# Side-chain swaps in a minibinder against bacterial ribonuclease H

Target, bacterial ribonuclease H: MSRKFYVVWKGHSPGIYDSWEECKLQVEGFAGAEYKSFGSQEAATKAYRGDYEEQAGLIRAIARHSGESVNYEAIPEIIKDSIAVDGACSKNPGPMEYRGVDVMTGAEIFHVGPLDDGTNNVAEYLALIHALAFLKNTGNETTVVYSDSRTAQSWLRNRGHKSKLARTARNGKIFEMLERADRWIQSNPYYNRVLKWDTEKWGEIPADFDRK

Starting binder: QESRYEEFDMPGPNKEVIKAATKSMKEQGVSLAVQFQVVNAIMQIAGDRDVEVFMTIDKDTKEIIVRIFVKR

Predicted structure:
Amino acid sequence: MSRKFYVVWKGHSPGIYDSWEECKLQVEGFAGAEYKSFGSQEAATKAYRGDYEEQAGLIRAIARHSGESVNYEAIPEIIKDSIAVDGACSKNPGPMEYRGVDVMTGAEIFHVGPLDDGTNNVAEYLALIHALAFLKNTGNETTVVYSDSRTAQSWLRNRGHKSKLARTARNGKIFEMLERADRWIQSNPYYNRVLKWDTEKWGEIPADFDRK
Amino acid sequence: QESRYEEFDMPGPNKEVIKAATKSMKEQGVSLAVQFQVVNAIMQIAGDRDVEVFMTIDKDTKEIIVRIFVKR
């Protein structure tokens, strides 16, 4: 069976306890108490011993999605395990931004920008690289990436951008990002499929900025 | 909010910790948005230092809690 071990880092008496009742005595009434249960004594001992300094890196997330949803389950051609990316730029050059969303839920995964003096094609290329880099770093070789940009996909196949964007006093950051993106695609094999979003059949790409 | 794509390709023990954590999150049905959030937080807190990551789901609130511990 599962025996639980409780580590108390902050409480009346910090230590390792083998019952909830004992752990409760240490954290009840203690402002800022920190504790956690573990399934083995070895895990609890490692967590408590002095090899690791606790950083108060606590992430709370609710296990549900937000965002506007369209019922893509009714379209069997759409791959469910997928991310859609898109860029936006209102002028050429102008403020640009890009984002990625989970296709089936509409939940925003990342959003970058606005950045000064970019272009739509630059934003869409950076969006593709950002999604691929995230998937690579997390060991995900199966999630599909959708883009509605033929240009961005062409630059991806070229293993580098071919933007004609001129340098300005304001867009050095964008050029830094482009240089890093090019180095990334040239140095990193990836296996995730990059597919074109079929706007004529499926409507606007889920990451489209008019949907917000 | 700036892109951190080069931080996703960082070598060393945190790369393997991140891969293990995201594999576990994916197997438990955690969304890609939360996975991205966790990865960014790990990288921001750890910098160049090794970390340990512990994740739990609170059965009452359905809240996913991720604790990040940095090696001294």

Every structure and effect described here was predicted by computation, and none rests on a binding measurement.

## The binder's outer strands and second helix

Round 1 combined p.Phe8Tyr and p.Glu63Lys, and predicted binding stayed about the same. In the parent sequence, Phe8 on strand 1 lay against target His130, while Glu63 on strand 3 formed a salt bridge with target Arg60. Lysine would put like charges together there, but the variant could not be placed reliably, so the contacts left the tie unexplained. Neither swap was kept.

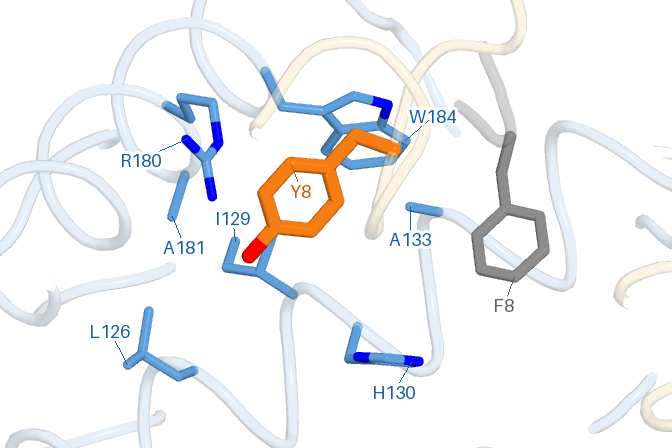
p.Phe8Tyr overlaid on the parent pose, with the old side chain gray, the new one orange and target residues, including His130, Arg180 and Trp184, blue. Throughout, dashed lines are the polar contacts of just the one model drawn; the description keeps to bonds found in a majority of the models.

In round 2, p.Val34Arg and p.Val66Ile performed on a par with the parent sequence in silico. Val34 on helix 2 had only grazed target Ala61, whereas the longer arginine rested against it and hydrogen-bonded to the backbone of target Ile62. On strand 3, Ile66 preserved valine's backbone pairing and side-chain contact with target Ile59, as expected of another β-branched residue. Other contacts came and went, and both swaps were dropped.

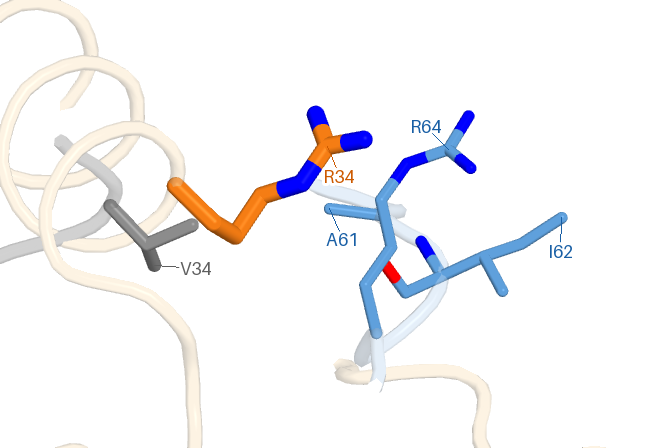
p.Val34Arg beside target Ala61, Ile62 and Arg64.

The round 3 variant, with p.Glu2Gln, p.Val34Lys and p.Ile64Arg, was predicted to bind worse and was discarded. Binder Glu2 had no lasting contact and Val34 very little, but Ile64 paired its backbone with target Ala61 and touched Ala63. A long, charged arginine may have suited that small nonpolar patch poorly, although no trustworthy pose emerged and the swaps were not separated.

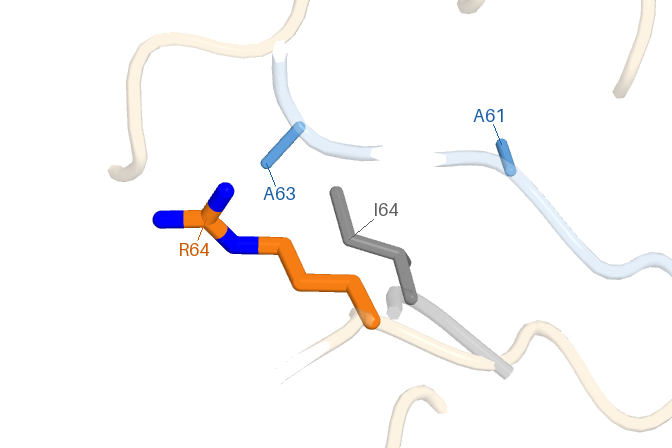
p.Ile64Arg overlaid on the parent pose near target Ala61 and Ala63.

Round 4 brought p.Ala33Pro and p.Lys71Asp, with no appreciable change in predicted affinity. Binder Ala33 had touched target Ala107 and Ile109, while proline, often tolerated near the start of a helix, touched Asp102 and Ala107. The shorter Asp71 gave up most of lysine's contact with target Tyr52, and binder Lys62 lost its backbone bond to target Ala63. The parent sequence stayed.

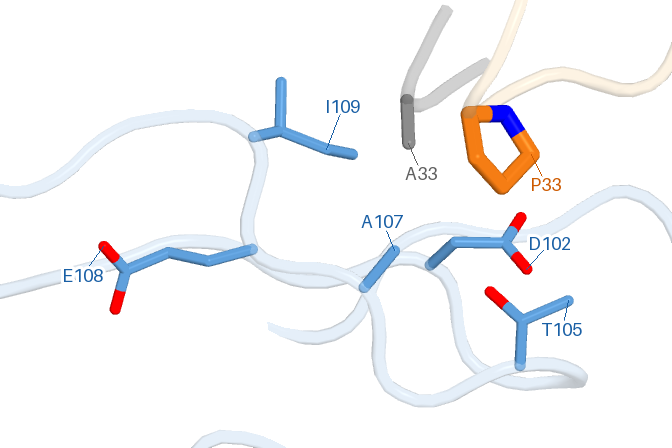
p.Ala33Pro with target Asp102, Ala107 and Ile109.

Round 5 tested p.Leu32Gln alone, and the modelled interface deteriorated. Leu32 on helix 2 had nestled against target Ile83 and Ile109. The variant's position was uncertain, but a flexible polar amide probably covered those greasy side chains less well. Leucine was retained.

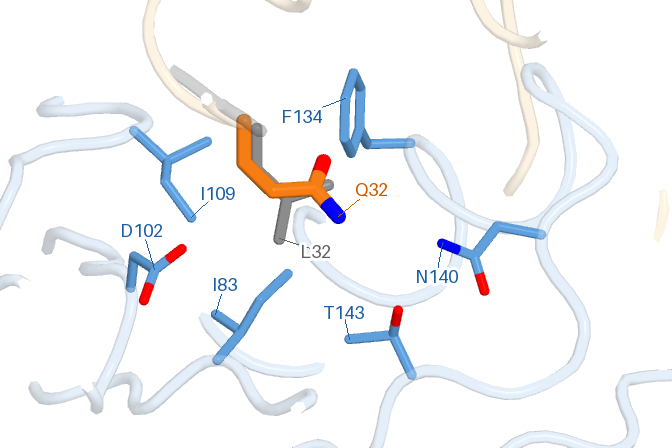
p.Leu32Gln overlaid on the parent pose among target Ile83, Ile109 and Phe134.

## The binder's ends, loops and helix faces

In round 6, p.Gln1Val left predicted binding essentially unchanged and was not kept. Neither residue made a persistent contact from the binder's N-terminus, which probably explained the indifference.

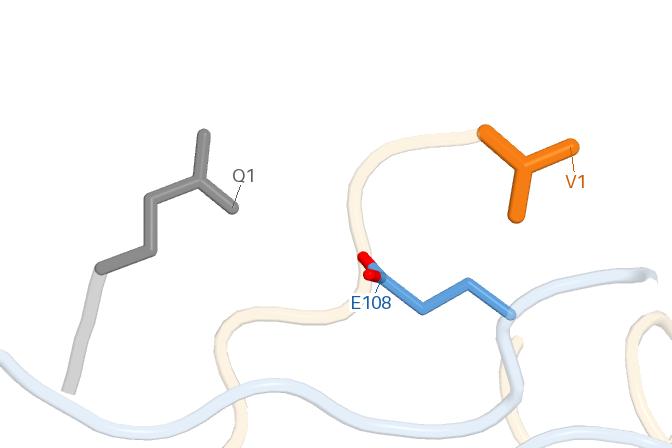
p.Gln1Val near target Glu108, with the old binder overlaid on the new pose.

Round 7 paired p.Asp50Asn with p.Ile68Thr and came out level in silico. The binder's loop residue Asp50 had no regular partner, whereas Ile68 on strand 3 touched target Ile59. Threonine keeps the branched shape with less nonpolar surface, but without a dependable pose its fit could not be judged. Neither swap went forward.

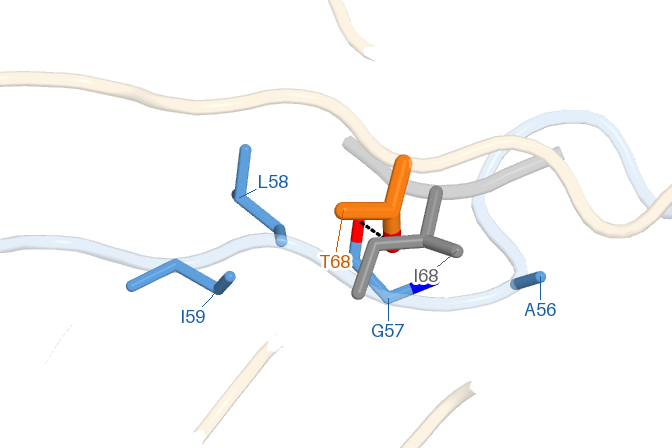
p.Ile68Thr beside target Gly57, Leu58 and Ile59.

With p.Asp9Ser and p.Ala41Glu in round 8, predicted affinity again held steady. Binder Asp9 had touched target Trp184, whereas Ser9 made a backbone hydrogen bond to target Asn137, which binder Phe8 no longer did. On helix 2, Glu41 kept alanine's contact with target Ile59, plausibly through its nonpolar stem. Binder Thr22 and Lys62 lost hydrogen bonds to the target backbone, and the swaps were set aside.

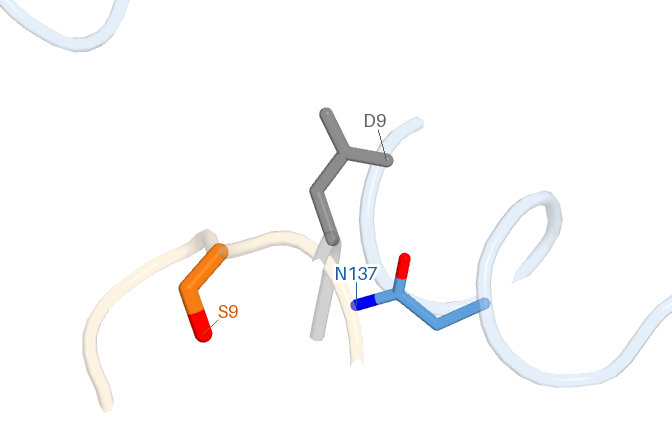
p.Asp9Ser near target Asn137, with the old binder overlaid on the new pose.

Round 9 introduced p.Phe36Ile, p.Ile68Leu and p.Lys71Leu, which together underperformed in silico and were dropped. The ring of Phe36 on helix 2 had spanned target Ile109, Phe110, His130 and Phe134, a patch that the smaller isoleucine would struggle to cover. That was only a plausible cause: the binding mode was unresolved, and the other swaps altered residues touching target Ile59 and Tyr52.

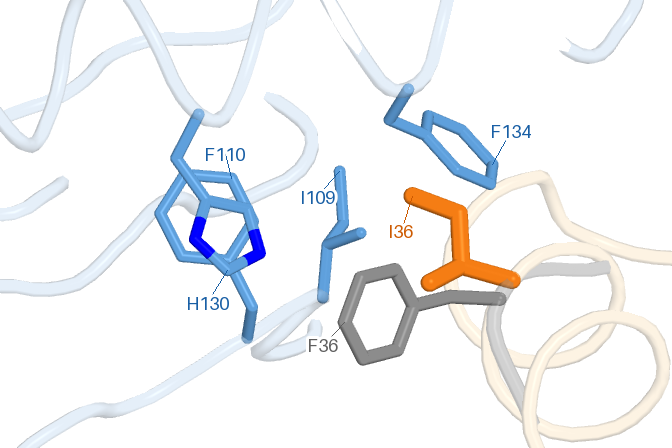
p.Phe36Ile overlaid on the parent pose among target Ile109, Phe110, His130 and Phe134.

## The binder's first helix and third strand

Round 10 made the single swap p.Thr22Gly, which was predicted to boost binding greatly. Thr22 on helix 1 had touched target Thr138 and hydrogen-bonded to its backbone, while glycine scarcely reached it. However, binder Lys23 now formed a backbone bond with target Thr138 and touched Gly139, and binder Lys26 met target Asn140. Binder Lys19 and Val70 lost contacts with target Thr138 and Gln55, respectively.

Glycine usually destabilizes a helix, but removing the side chain here apparently let helix 1 settle better against the end of a target helix and its following loop. This variant became the parent sequence.

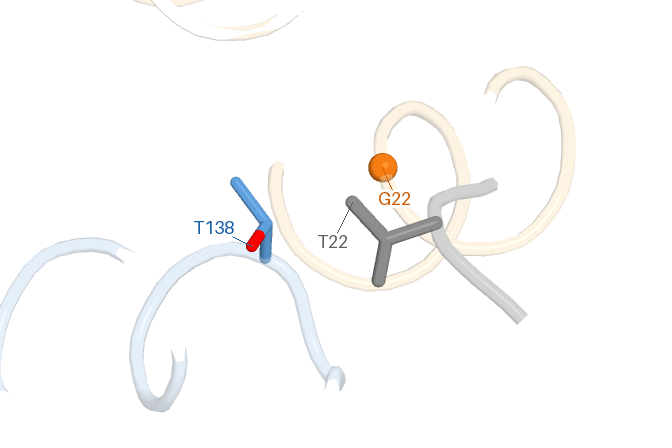
p.Thr22Gly next to target Thr138.

In round 11, p.Ile64Phe made little difference to the modelled interface and was not adopted. In the new parent sequence, Ile64 only brushed target Ile59 and Arg60. Phe64 paired with target Ala61 through its backbone, an interaction that needs no aromatic ring.

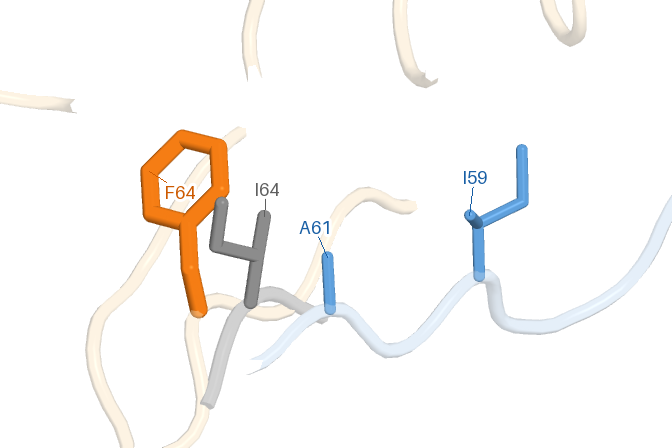
p.Ile64Phe beside target Ile59 and Ala61.

Predicted affinity was far lower in round 12, with p.Gly22Lys. Glycine had made only glancing contact with target Thr138, and the lysine variant found no convincing placement. Together with the threonine result, this suggested a spot with very little room for a side chain. Gly22 stayed.

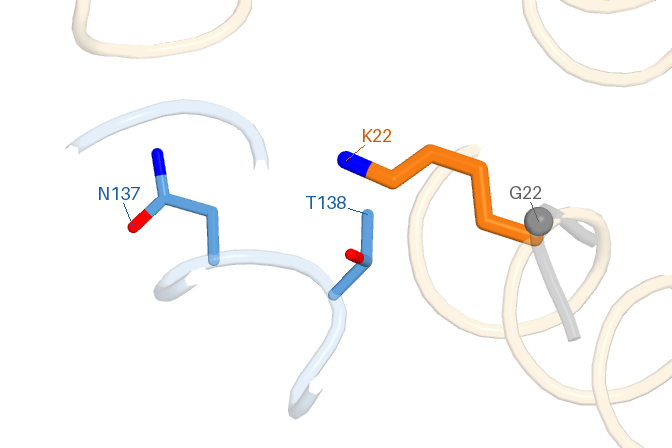
p.Gly22Lys near target Asn137 and Thr138.

Round 13 combined p.Gly22Asp, p.Ile65Val and p.Arg72Pro, and the modelled interface deteriorated sharply. Binder Ile65 had lightly touched target Leu58, and Arg72 had rested against target Asp51. Crowding by Asp22 near target Thr138 would fit the earlier results, but with an uncertain pose and simultaneous swaps, the cause could not be isolated. All were discarded.

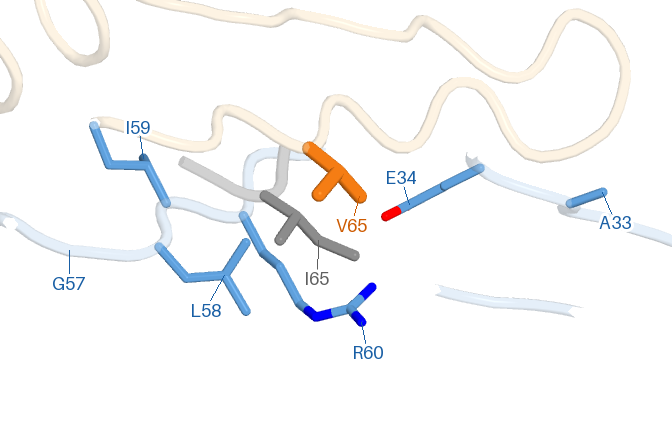
p.Ile65Val with target Gly57, Leu58, Ile59 and Arg60.

In round 14, p.Glu63Trp was predicted to bind about as well as the parent sequence. The binder lost its salt bridge to target Arg60, but the broad indole lay along target Arg60, Ala61 and Ile62. Added surface contact perhaps offset the lost charge pair. Glutamate was kept.

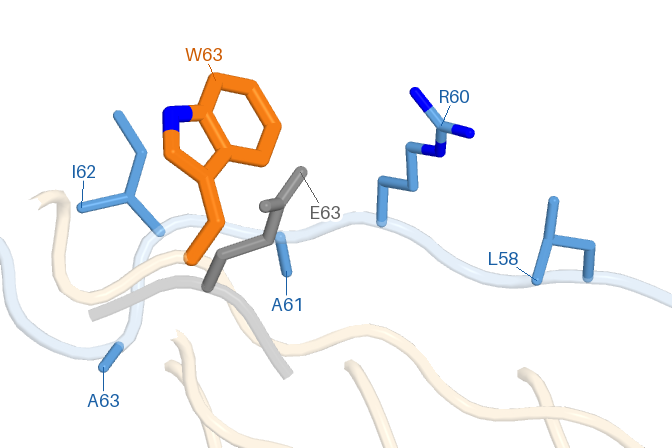
p.Glu63Trp along target Arg60, Ala61 and Ile62.

## Around target Phe134, Tyr52 and Thr138

Round 15 tried p.Arg4Met, p.Glu6Trp and p.Leu32His, with no net change in predicted binding. Binder position 4 stayed out of steady contact, while Trp6, unlike glutamate, reached target Phe134 and Asn137. Binder Tyr5 and Phe8 lost their respective contacts with those residues.

His32 gave up leucine's contact with target Phe134 but still touched Ile83 and Ile109, and it hydrogen-bonded to target Asp102 and Thr143. A flat ring with polar partners may have fitted better than glutamine had, though Trp6 could have masked a cost. The parent sequence was unchanged.

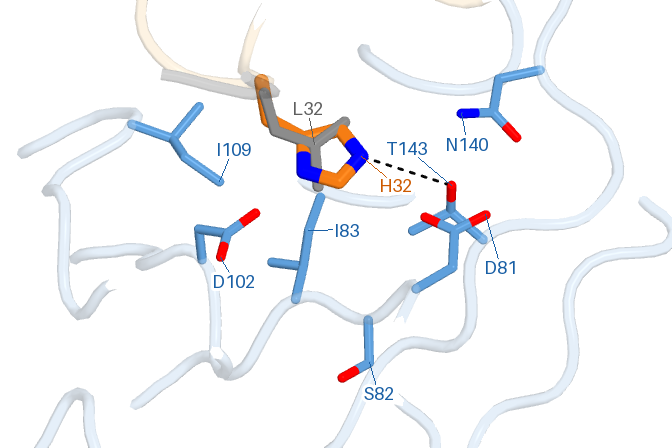
p.Leu32His among target Ile83, Asp102, Ile109 and Thr143.

The round 16 pair, p.Phe36Tyr and p.Phe69Tyr, outperformed the parent sequence in silico. Tyr36 preserved the ring contacts with target Ile109, Phe110 and Phe134 and added a hydrogen bond to His130. On strand 3, Tyr69 stayed against target Tyr52 and exchanged contact with Glu54 for Gln55, while binder Val39 gained contact with target Thr138. Adding a hydroxyl without sacrificing the ring plausibly suited these partly polar sites, but neither swap was tested alone. Both were carried forward.

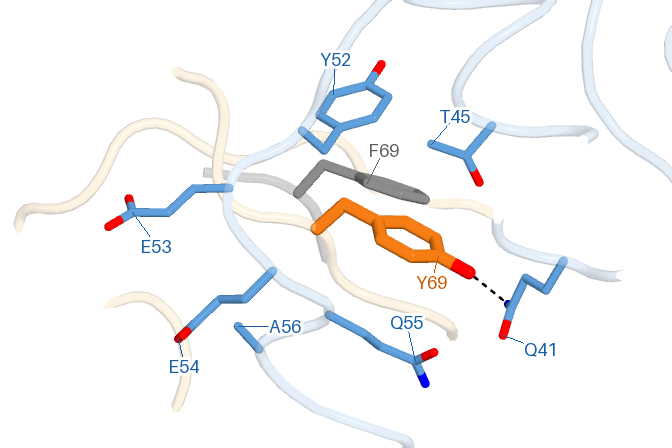
p.Phe69Tyr with target Tyr52, Glu54 and Gln55.

Round 17 added p.Asp9Glu, p.Lys26Arg and p.Ile64Val, and the modelled interface improved. On helix 1, Arg26 traded lysine's salt bridge with target Asp81 for hydrogen bonds to the backbone of target Thr138 and Gly139, while still touching Asn140. A guanidinium group is well suited to bridging neighboring carbonyls.

Binder Glu9 lost aspartate's hydrogen bond to target Asn188, and Val64 maintained the backbone pairing with target Ala61. Elsewhere, binder Lys23 let go of target Thr138 and Gly139, while binder Ile18, Val34 and Tyr36 gained contact with target Asn137, Ala61 and His130, respectively. Arg26 offered the most visible explanation, but the gain belonged to the set, which was kept whole.

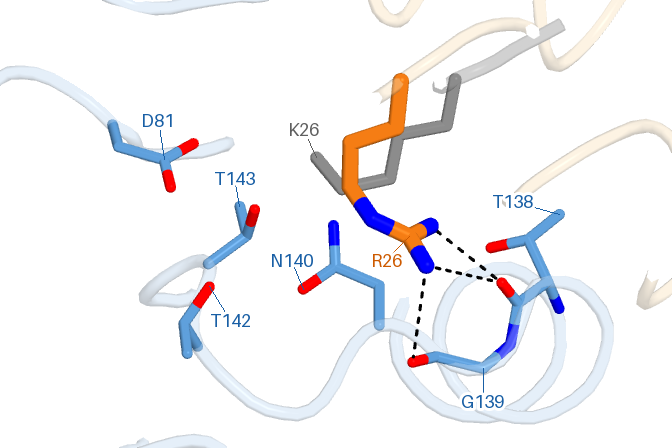
p.Lys26Arg near target Asp81, Thr138, Gly139 and Asn140.

## What the target wants from a binder

The best design overall carried p.Asp9Glu, p.Thr22Gly, p.Lys26Arg, p.Phe36Tyr, p.Ile64Val and p.Phe69Tyr. It was predicted to bind far better than the starting binder, with a confidently modelled interface.

Final binder: QESRYEEFEMPGPNKEVIKAAGKSMREQGVSLAVQYQVVNAIMQIAGDRDVEVFMTIDKDTKEVIVRIYVKR

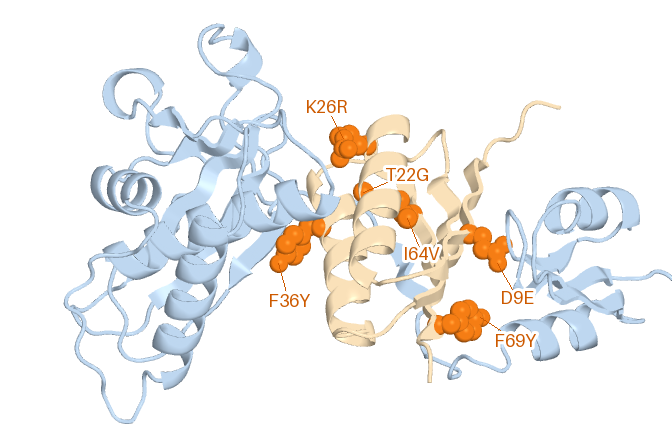
The whole final complex, with the target pale blue, the binder pale orange and side chains that differ from the start shown as orange spheres.

Near target Thr138, the predictions favored glycine at binder position 22, the only gain traced to a single swap. Arg26, bonding to the adjacent target backbone, was part of a favored combination. On the patch formed by target Ile83, Ile109, Phe110 and Phe134, they favored leucine at binder position 32, with histidine tolerated in combination. They also favored an aromatic ring at position 36, where tyrosine could bond to target His130.

Binder strand 3 and its tail ran along target residues 50 to 62, held by backbone bonds from Val64, Val66, Ile68, Val70 and Arg72. The favored design presented branched nonpolar side chains to target Ile59 and Tyr69 to target Tyr52. Binder position 63 accepted either a charge partner for target Arg60 or a large ring.

The predictions argued against threonine or lysine at binder position 22 and glutamine at 32. Asp22, Ile36 and Arg64 were also suspect, though each appeared only alongside other swaps. Extra contacts alone often brought no predicted benefit, and the largest gain came from removing a side chain.